Designing a minibinder against the tail terminator

The target is the tail terminator.

Target sequence: MASIREQILQSLTTTLAATSGVRAVYRSRAEAFGRSEAPVLVIQPGPGRAVRHSTCKLHHTLDVEVIVHTRGATPDSLADPIIVSAHALIMADTTIGGLAVDIVPTNSDPQIDPGDLSSMWWVHTYEVQYRTRDADLTQA

Starting binder sequence: SLEEELRRLEAERARLRARSAELDEIIREARKQLEAAKGQGPEEYEAAKAYLQSVQAEWKGVNAQQMEVSRQIMDL

Structure prediction before any mutation:
């Protein structure tokens, strides 16, 4: 049985598969992208932490990175309608099917490839908060 | 009462969500204005940059407040 954290990431990945204007959506990608693969969306976990909420519950905070990779003369302009689509999909159910307390955006960081100025990785960070039993990460 | 507190918190969360959506649009327009300011001179560019930064700061604060309200609702 997957942890609540993994279930959240799987649900967000499934939701974001409907994002307009991308060739593909990836849950984490280790390989570099070829020129013809853009535009793509990558969802991956960032830092997480937990604090005790009660004698039997943990309260978790997880960063989730939603990364738009575009390539072109104005890659930032190309990324805008993609992130607008992705954001609307995420905000349509901020409990993530009841798995989360809430999800909010916290940061947006455009990163142009220093070796190729036509290539951009725009990192949009969302914070997800959720709860588990202290001894069982698969149960809320 | 718990019911009155829940209604207050839910109303506050709705207000914060609406403001966050509003700030999203303002930020997108501010980014366009910052790009346009590049052709106008360094004073105009720095003013547009400062404006974008100020709206982004409000946006981050509003979203952090929304998460805190959602946490409080869960605790009731």
């Amino acid at each position: 049985m997957a942890s609540i954290r993994e279930q959240i990431l799987q649900s967000l990945t499934t939701t974001l598969a409907a994002t307009s204007g991308v060739r593909a959506v990836y849950r984490s990608r280790a390989e570099a992208f070829g020129r013809s693969e853009a535009p793509v969306l990558v969802i991956q976990p960032g830092p997480g932490r937990a604090v005790r909420h009660s004698t039997c519950k943990l309260h978790h905070t997880l960063d989730v990175e939603v990364i738009v990779h575009t390539r072109g003369a104005t890659p930032d302009s190309l990324a805008d309608p993609i992130i607008v689509s992705a954001h609307a999909l995420i905000m349509a159910d901020t409990t993530i099917g009841g798995l989360a307390v809430d999800i909010v955006p916290t940061n947006s960081d455009p990163q142009i490839d220093p070796g190729d100025l036509s290539s951009m990785w725009w990192v949009h960070t969302y914070e997800v908060q959720y709860r588990t039993r202290d001894a069982d990460l698969t149960q809320a | 009462s718990l019911e009155e507190e829940l209604r207050r918190l839910e109303a506050e969360r709705a207000r914060l969500r609406a403001r966050s959506a509003e700030l999203d649009e303002i930020i997108r327009e501010a980014r366009k204005q910052l790009e346009a300011a590049k052709g106008q001179g360094p004073e105009e560019y720095e003013a547009a940059k400062a404006y974008l930064q100020s709206v982004q700061a409000e946006w981050k604060g509003v979203n952090a407040q929304q998460m805190e309200v959602s946490r409080q609702i869960m605790d009731l």

All structures and outcomes here are computed predictions, not measurements.

1. Q: Does binding go up, go down or stay flat with phenylalanine in place of Asn63, on the binder's second helix? A: Down sharply, in the prediction. Asn63 rests against the target's Val104 and Pro105 and hydrogen-bonds to the Pro105 backbone. The variant cannot be placed reliably on the target, perhaps because the bulky ring cannot make that bond. The starting design remains the current lead.

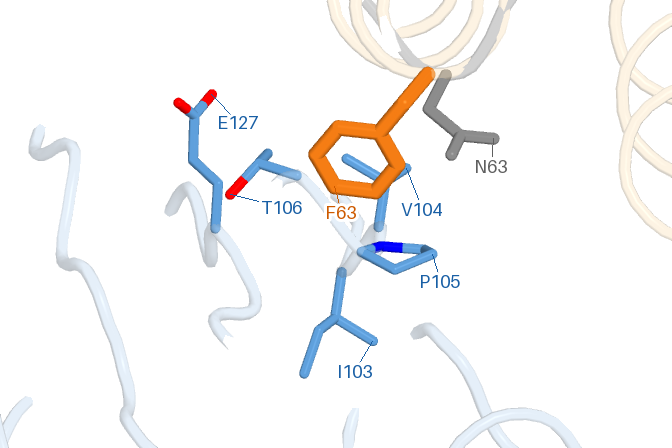
Phenylalanine (orange) in place of binder Asn63 (gray), overlaid on the earlier pose, with target Val104, Pro105 and Thr106 in blue. Throughout, dashed lines are the polar contacts of just the one model drawn; some don't hold up in repeat predictions, and the text doesn't count them.

2. Q: Would tyrosine in place of Asp24, on the binder's first helix, tighten or loosen the grip? A: Loosen it, as modelled. Aspartate hydrogen-bonds to the target's His87, whereas tyrosine only leans against it, which suggests that the polar pairing is useful. Elsewhere the binder gains hydrogen bonds to target Gln129 and His53, but its Met67 leaves target Asp102 and Ile103.

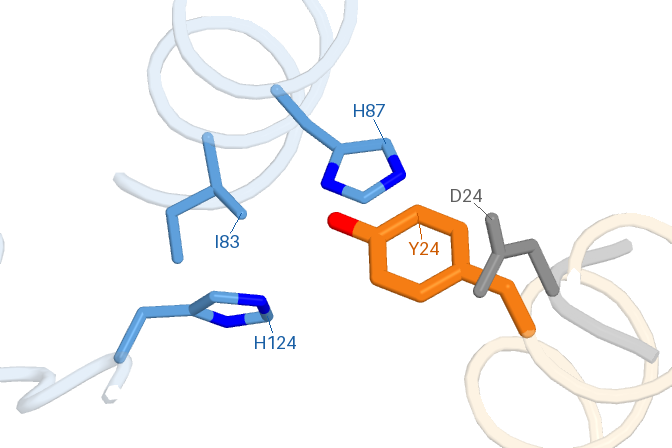
Tyrosine in place of binder Asp24, with target Ile83, His87 and His124.

3. Q: With glutamine in place of Arg31 and glutamate in place of Gln66, is the binder stronger or weaker than the current lead? A: Much weaker, by prediction. Arg31, on the first helix, lies against target Trp122; Gln66, on the second, touches target Val104 and hydrogen-bonds to Asp102. No dependable complex emerges. Glutamate may repel Asp102, but the effects of the two replacements cannot be separated.

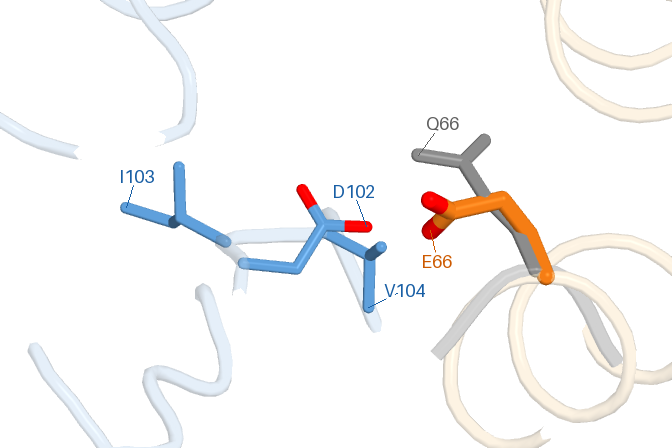
Glutamate in place of binder Gln66, overlaid on the earlier pose, with target Asp102, Ile103 and Val104.

4. Q: Is binding enhanced by glutamate in place of the binder's Asp24 together with arginine in place of Met67? A: No, it is predicted to be greatly diminished. Glutamate keeps the hydrogen bond to target His87. Met67 covers target Asp102, Ile103, Val104 and Gln129; arginine stays against Val104, forms a salt bridge with Glu127 and bonds to Gln129 through its backbone. Meanwhile, binder Arg17 and Gln66 lose their bonds to Asp102, which may outweigh those gains. Neither replacement can be blamed alone.

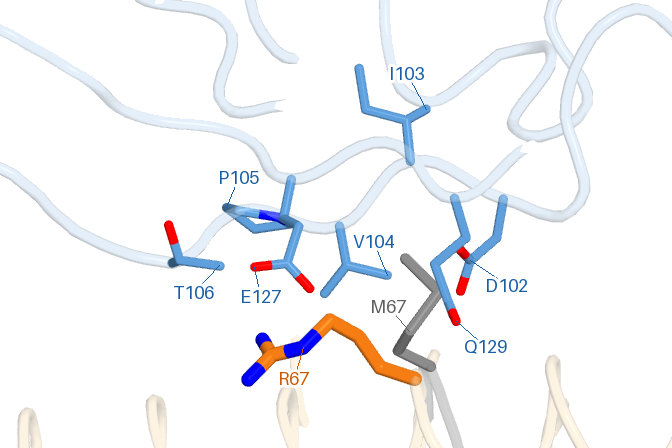
Arginine in place of binder Met67, with target Asp102, Val104, Glu127 and Gln129.

5. Q: Does leucine in place of the binder's Arg71 make a stronger binder than the current lead? A: Yes, it is computed to be stronger. This second-helix position trades contact with target His59 for contact with Val101, although binder Met74 loses touch with target Arg131. Leucine and valine are both nonpolar, so shielding them together from water plausibly explains the gain. This variant becomes the current lead.

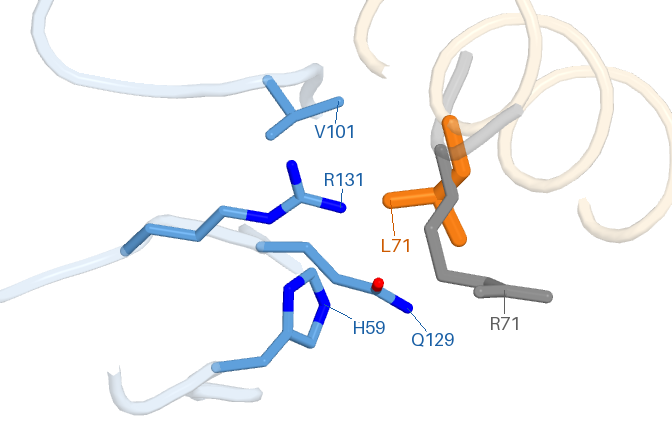
Leucine in place of binder Arg71, with target His59, Val101 and Arg131.

6. Q: Would glycine in place of Asp75 hurt how the binder sticks? A: Yes, it is predicted to hurt. Asp75, near the end of the second helix, forms a salt bridge with target Arg131. Glycine has no side chain to offer and makes no lasting contact; it may also fray the helix.

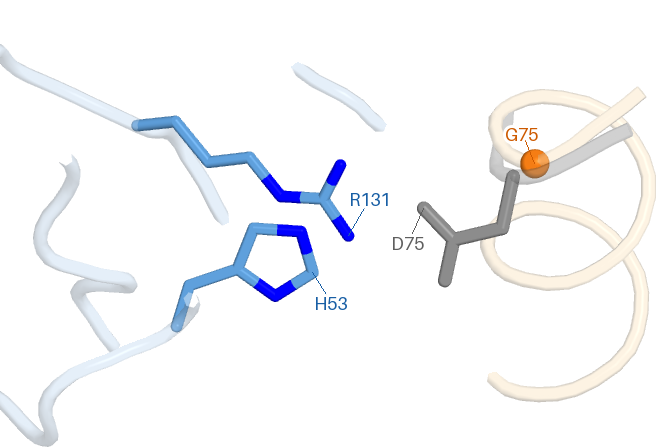
Glycine in place of binder Asp75, with target His53 and Arg131.

7. Q: Up, down or flat: where does binding go with leucine in place of the binder's Asn63? A: Far down, as computed, with no trustworthy bound arrangement. Leucine is close to asparagine in size, but its side chain cannot hydrogen-bond to the backbone of target Pro105. That points to polarity, and not just bulk, as important here.

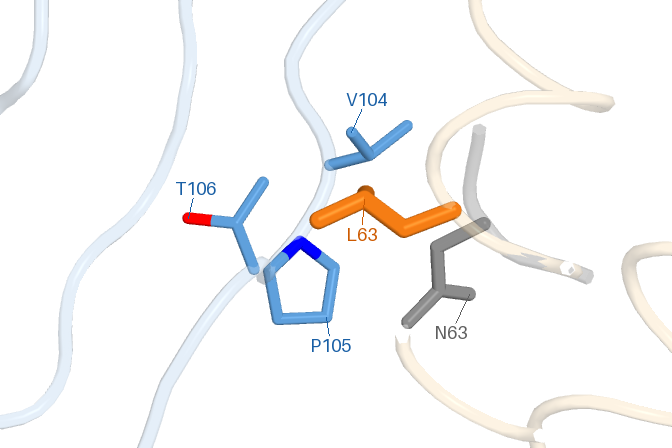
Leucine in place of binder Asn63, overlaid on the earlier pose, with target Val104, Pro105 and Thr106.

8. Q: Would glutamate in place of the binder's Leu71 tighten or loosen its hold? A: Loosen it greatly, in the prediction. Glutamate leaves target Val101 for His59, the neighbor of the original arginine, while binder Met67 shifts from target Asp102 toward Glu127 and Gln129. Both charged residues tried here miss the valine, so the site appears to prefer a hydrophobic side chain.

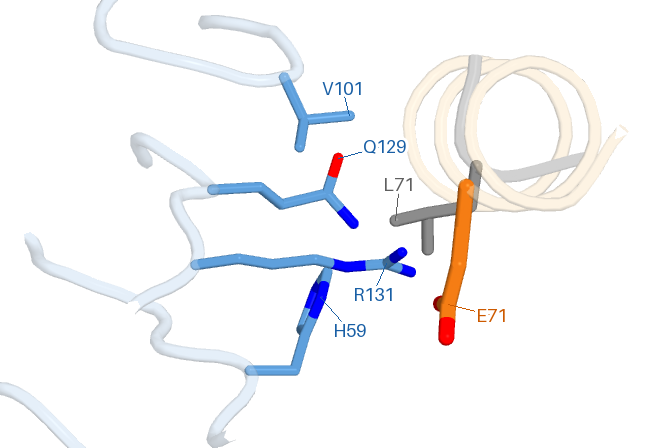
Glutamate in place of binder Leu71, with target His59, Val101 and Gln129.

9. Q: Is the binder with glutamine in place of Asn63 stronger or weaker than the current lead? A: Far weaker, as modelled, and its position on the target is uncertain. Glutamine keeps the amide but adds a carbon to the side chain. The bond to the backbone of target Pro105 probably needs asparagine's exact reach as well as its chemistry.

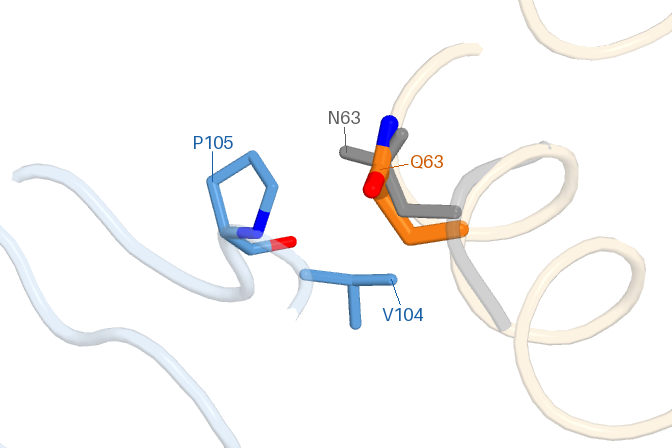
Glutamine in place of binder Asn63, overlaid on the earlier pose, with target Val104 and Pro105.

10. Q: Is binding enhanced by arginine in place of the binder's Gln66 plus phenylalanine in place of Met74? A: Yes, it is predicted to be enhanced. Where glutamine hydrogen-bonds to target Asp102 and touches Val104, arginine makes a salt bridge with Asp102 and bonds to the Ile103 backbone. Phenylalanine keeps methionine's contact with target Val101 and also reaches Arg131. Binder Arg17 moves its hydrogen bond from target Thr94 to the Met91 backbone. Charge pairing and the broad ring could each contribute, and both replacements pass into the current lead, joining Leu71.

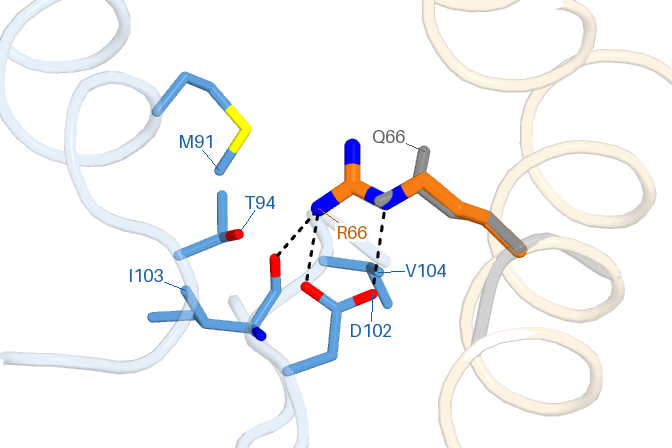
Arginine in place of binder Gln66, with target Asp102, Ile103 and Val104.

11. Q: Is the variant with glycine in place of the binder's Phe74 stronger than the current lead? A: No, it is expected to be much weaker. The ring that lies against target Val101 and Arg131 is gone, and no reliable docking is found. Lost nonpolar surface and a more flexible helix are both plausible causes.

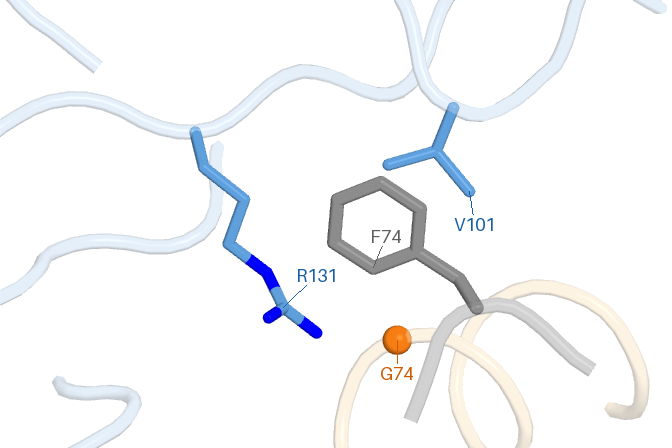
Glycine in place of binder Phe74, with target Val101 and Arg131.

12. Q: Would glutamate in place of Lys60, with histidine in place of Arg66, hurt the binder's attachment? A: Yes, badly, according to the prediction, which leaves the complex unresolved. Lys60 hydrogen-bonds to target Asn107, and Arg66 engages target Asp102 and Ile103. Glutamate reverses a charge, while histidine is shorter than arginine and mostly neutral; either or both could be responsible.

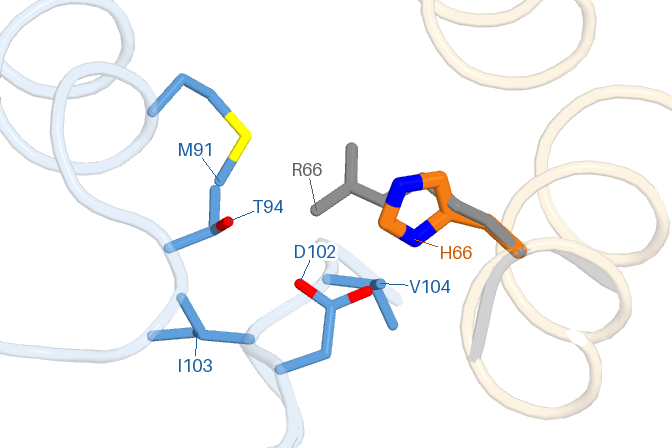
Histidine in place of binder Arg66, overlaid on the earlier pose, with target Asp102, Ile103 and Val104.

13. Q: Does binding rise, fall or hold level with histidine in place of the binder's Arg28 and glutamate in place of Asp75? A: Predicted binding falls steeply, and no convincing placement remains. In the current lead, Arg28 on the first helix forms a salt bridge with target Asp80, as Asp75 does with target Arg131. Histidine largely gives up the charge and glutamate alters the reach, so either pairing might suffer.

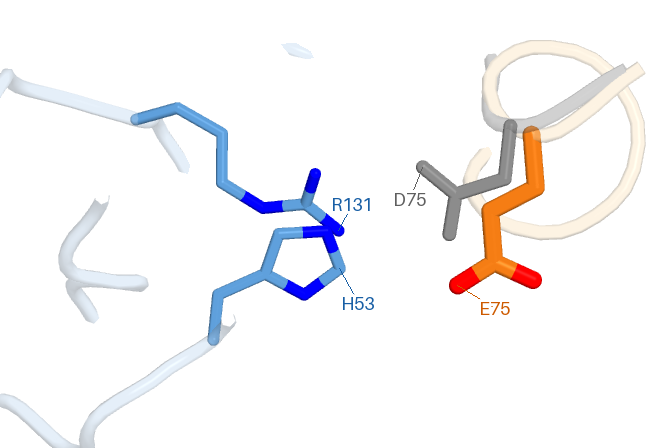
Glutamate in place of binder Asp75, overlaid on the earlier pose, with target His53 and Arg131.

14. Q: Would glycine in place of Leu71 and valine in place of Asp75 tighten or loosen the binder's grip? A: Loosen it severely, as computed, leaving the bound geometry in doubt. Glycine lacks the side chain that meets target Val101, and valine has no charge for target Arg131. Both losses may count, but their shares are unknown.

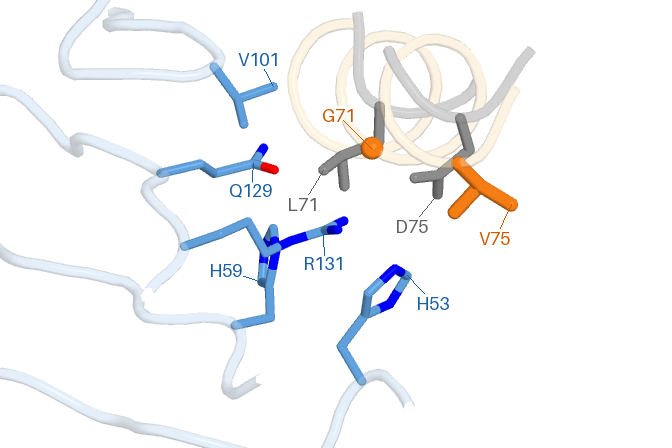
Glycine and valine in place of binder Leu71 and Asp75, with target His53, Val101 and Arg131.

15. Q: With arginine in place of Met67 as its only replacement, is the binder stronger or weaker than the current lead? A: Much weaker, by prediction, with no credible fit to inspect. Methionine nestles among target Asp102, Val104 and Gln129, where a charged group may be costly to bury. This agrees with the earlier variant carrying Arg67, now without any change at binder Asp24.

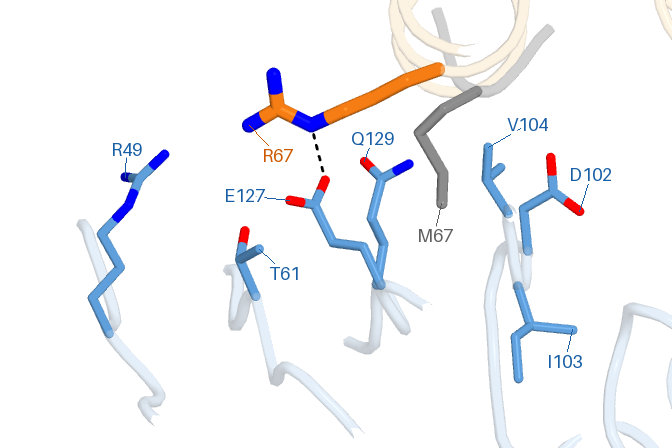
Arginine in place of binder Met67, with target Asp102, Val104, Glu127 and Gln129.

16. Q: Is binding enhanced by alanine in place of the binder's Ser70? A: No, modelled binding is diminished. Alanine still touches target Asp102 but lacks the hydroxyl that hydrogen-bonds to it. Binder Arg66 also loses its bonds to target Asp102 and Ile103 and settles against Val104, while binder Arg17 returns from target Met91 to Thr94. Serine seems to help organize this polar network.

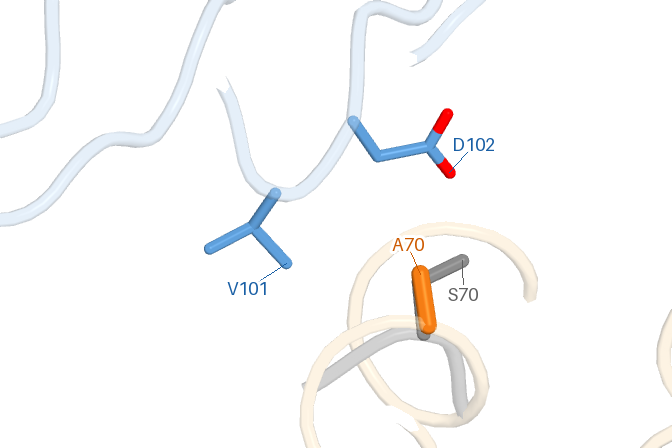
Alanine in place of binder Ser70, with target Val101 and Asp102.

The best design overall is variant 10, with leucine in place of Arg71, arginine in place of Gln66 and phenylalanine in place of Met74. It is predicted to bind far better than the starting design, and its interface is modelled with confidence.

Final binder sequence: SLEEELRRLEAERARLRARSAELDEIIREARKQLEAAKGQGPEEYEAAKAYLQSVQAEWKGVNAQRMEVSLQIFDL

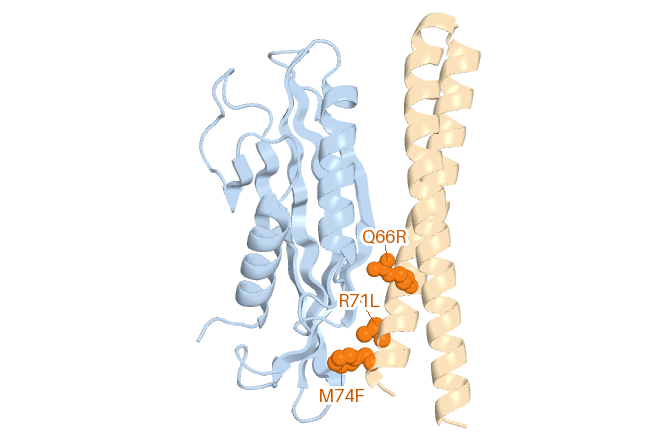
The final complex, with the target pale blue, the binder pale orange and side chains that differ from the start as orange spheres.

The predictions favor a binder whose second helix follows the target strand from Val101 to Asn107. On that helix they favor asparagine at 63 for the backbone of target Pro105, arginine at 66 and serine at 70 for target Asp102, and aspartate at 75 for target Arg131. Nonpolar side chains suit the positions between: methionine at 67 over target Val104, and leucine at 71 and phenylalanine at 74 around target Val101. Binder Arg66 and Phe74 show their advantage over the original residues only as a pair. On the first helix, aspartate is preferred to tyrosine at 24. Binder Arg28, Arg31 and Lys60 also contact the target but are never changed alone, and Trp59, which lies along the strand, is untested.

The predictions disfavor phenylalanine, leucine and even glutamine at binder position 63, arginine at 67, either charge at 71, loss of the hydroxyl at 70, and glycine at 74 or 75.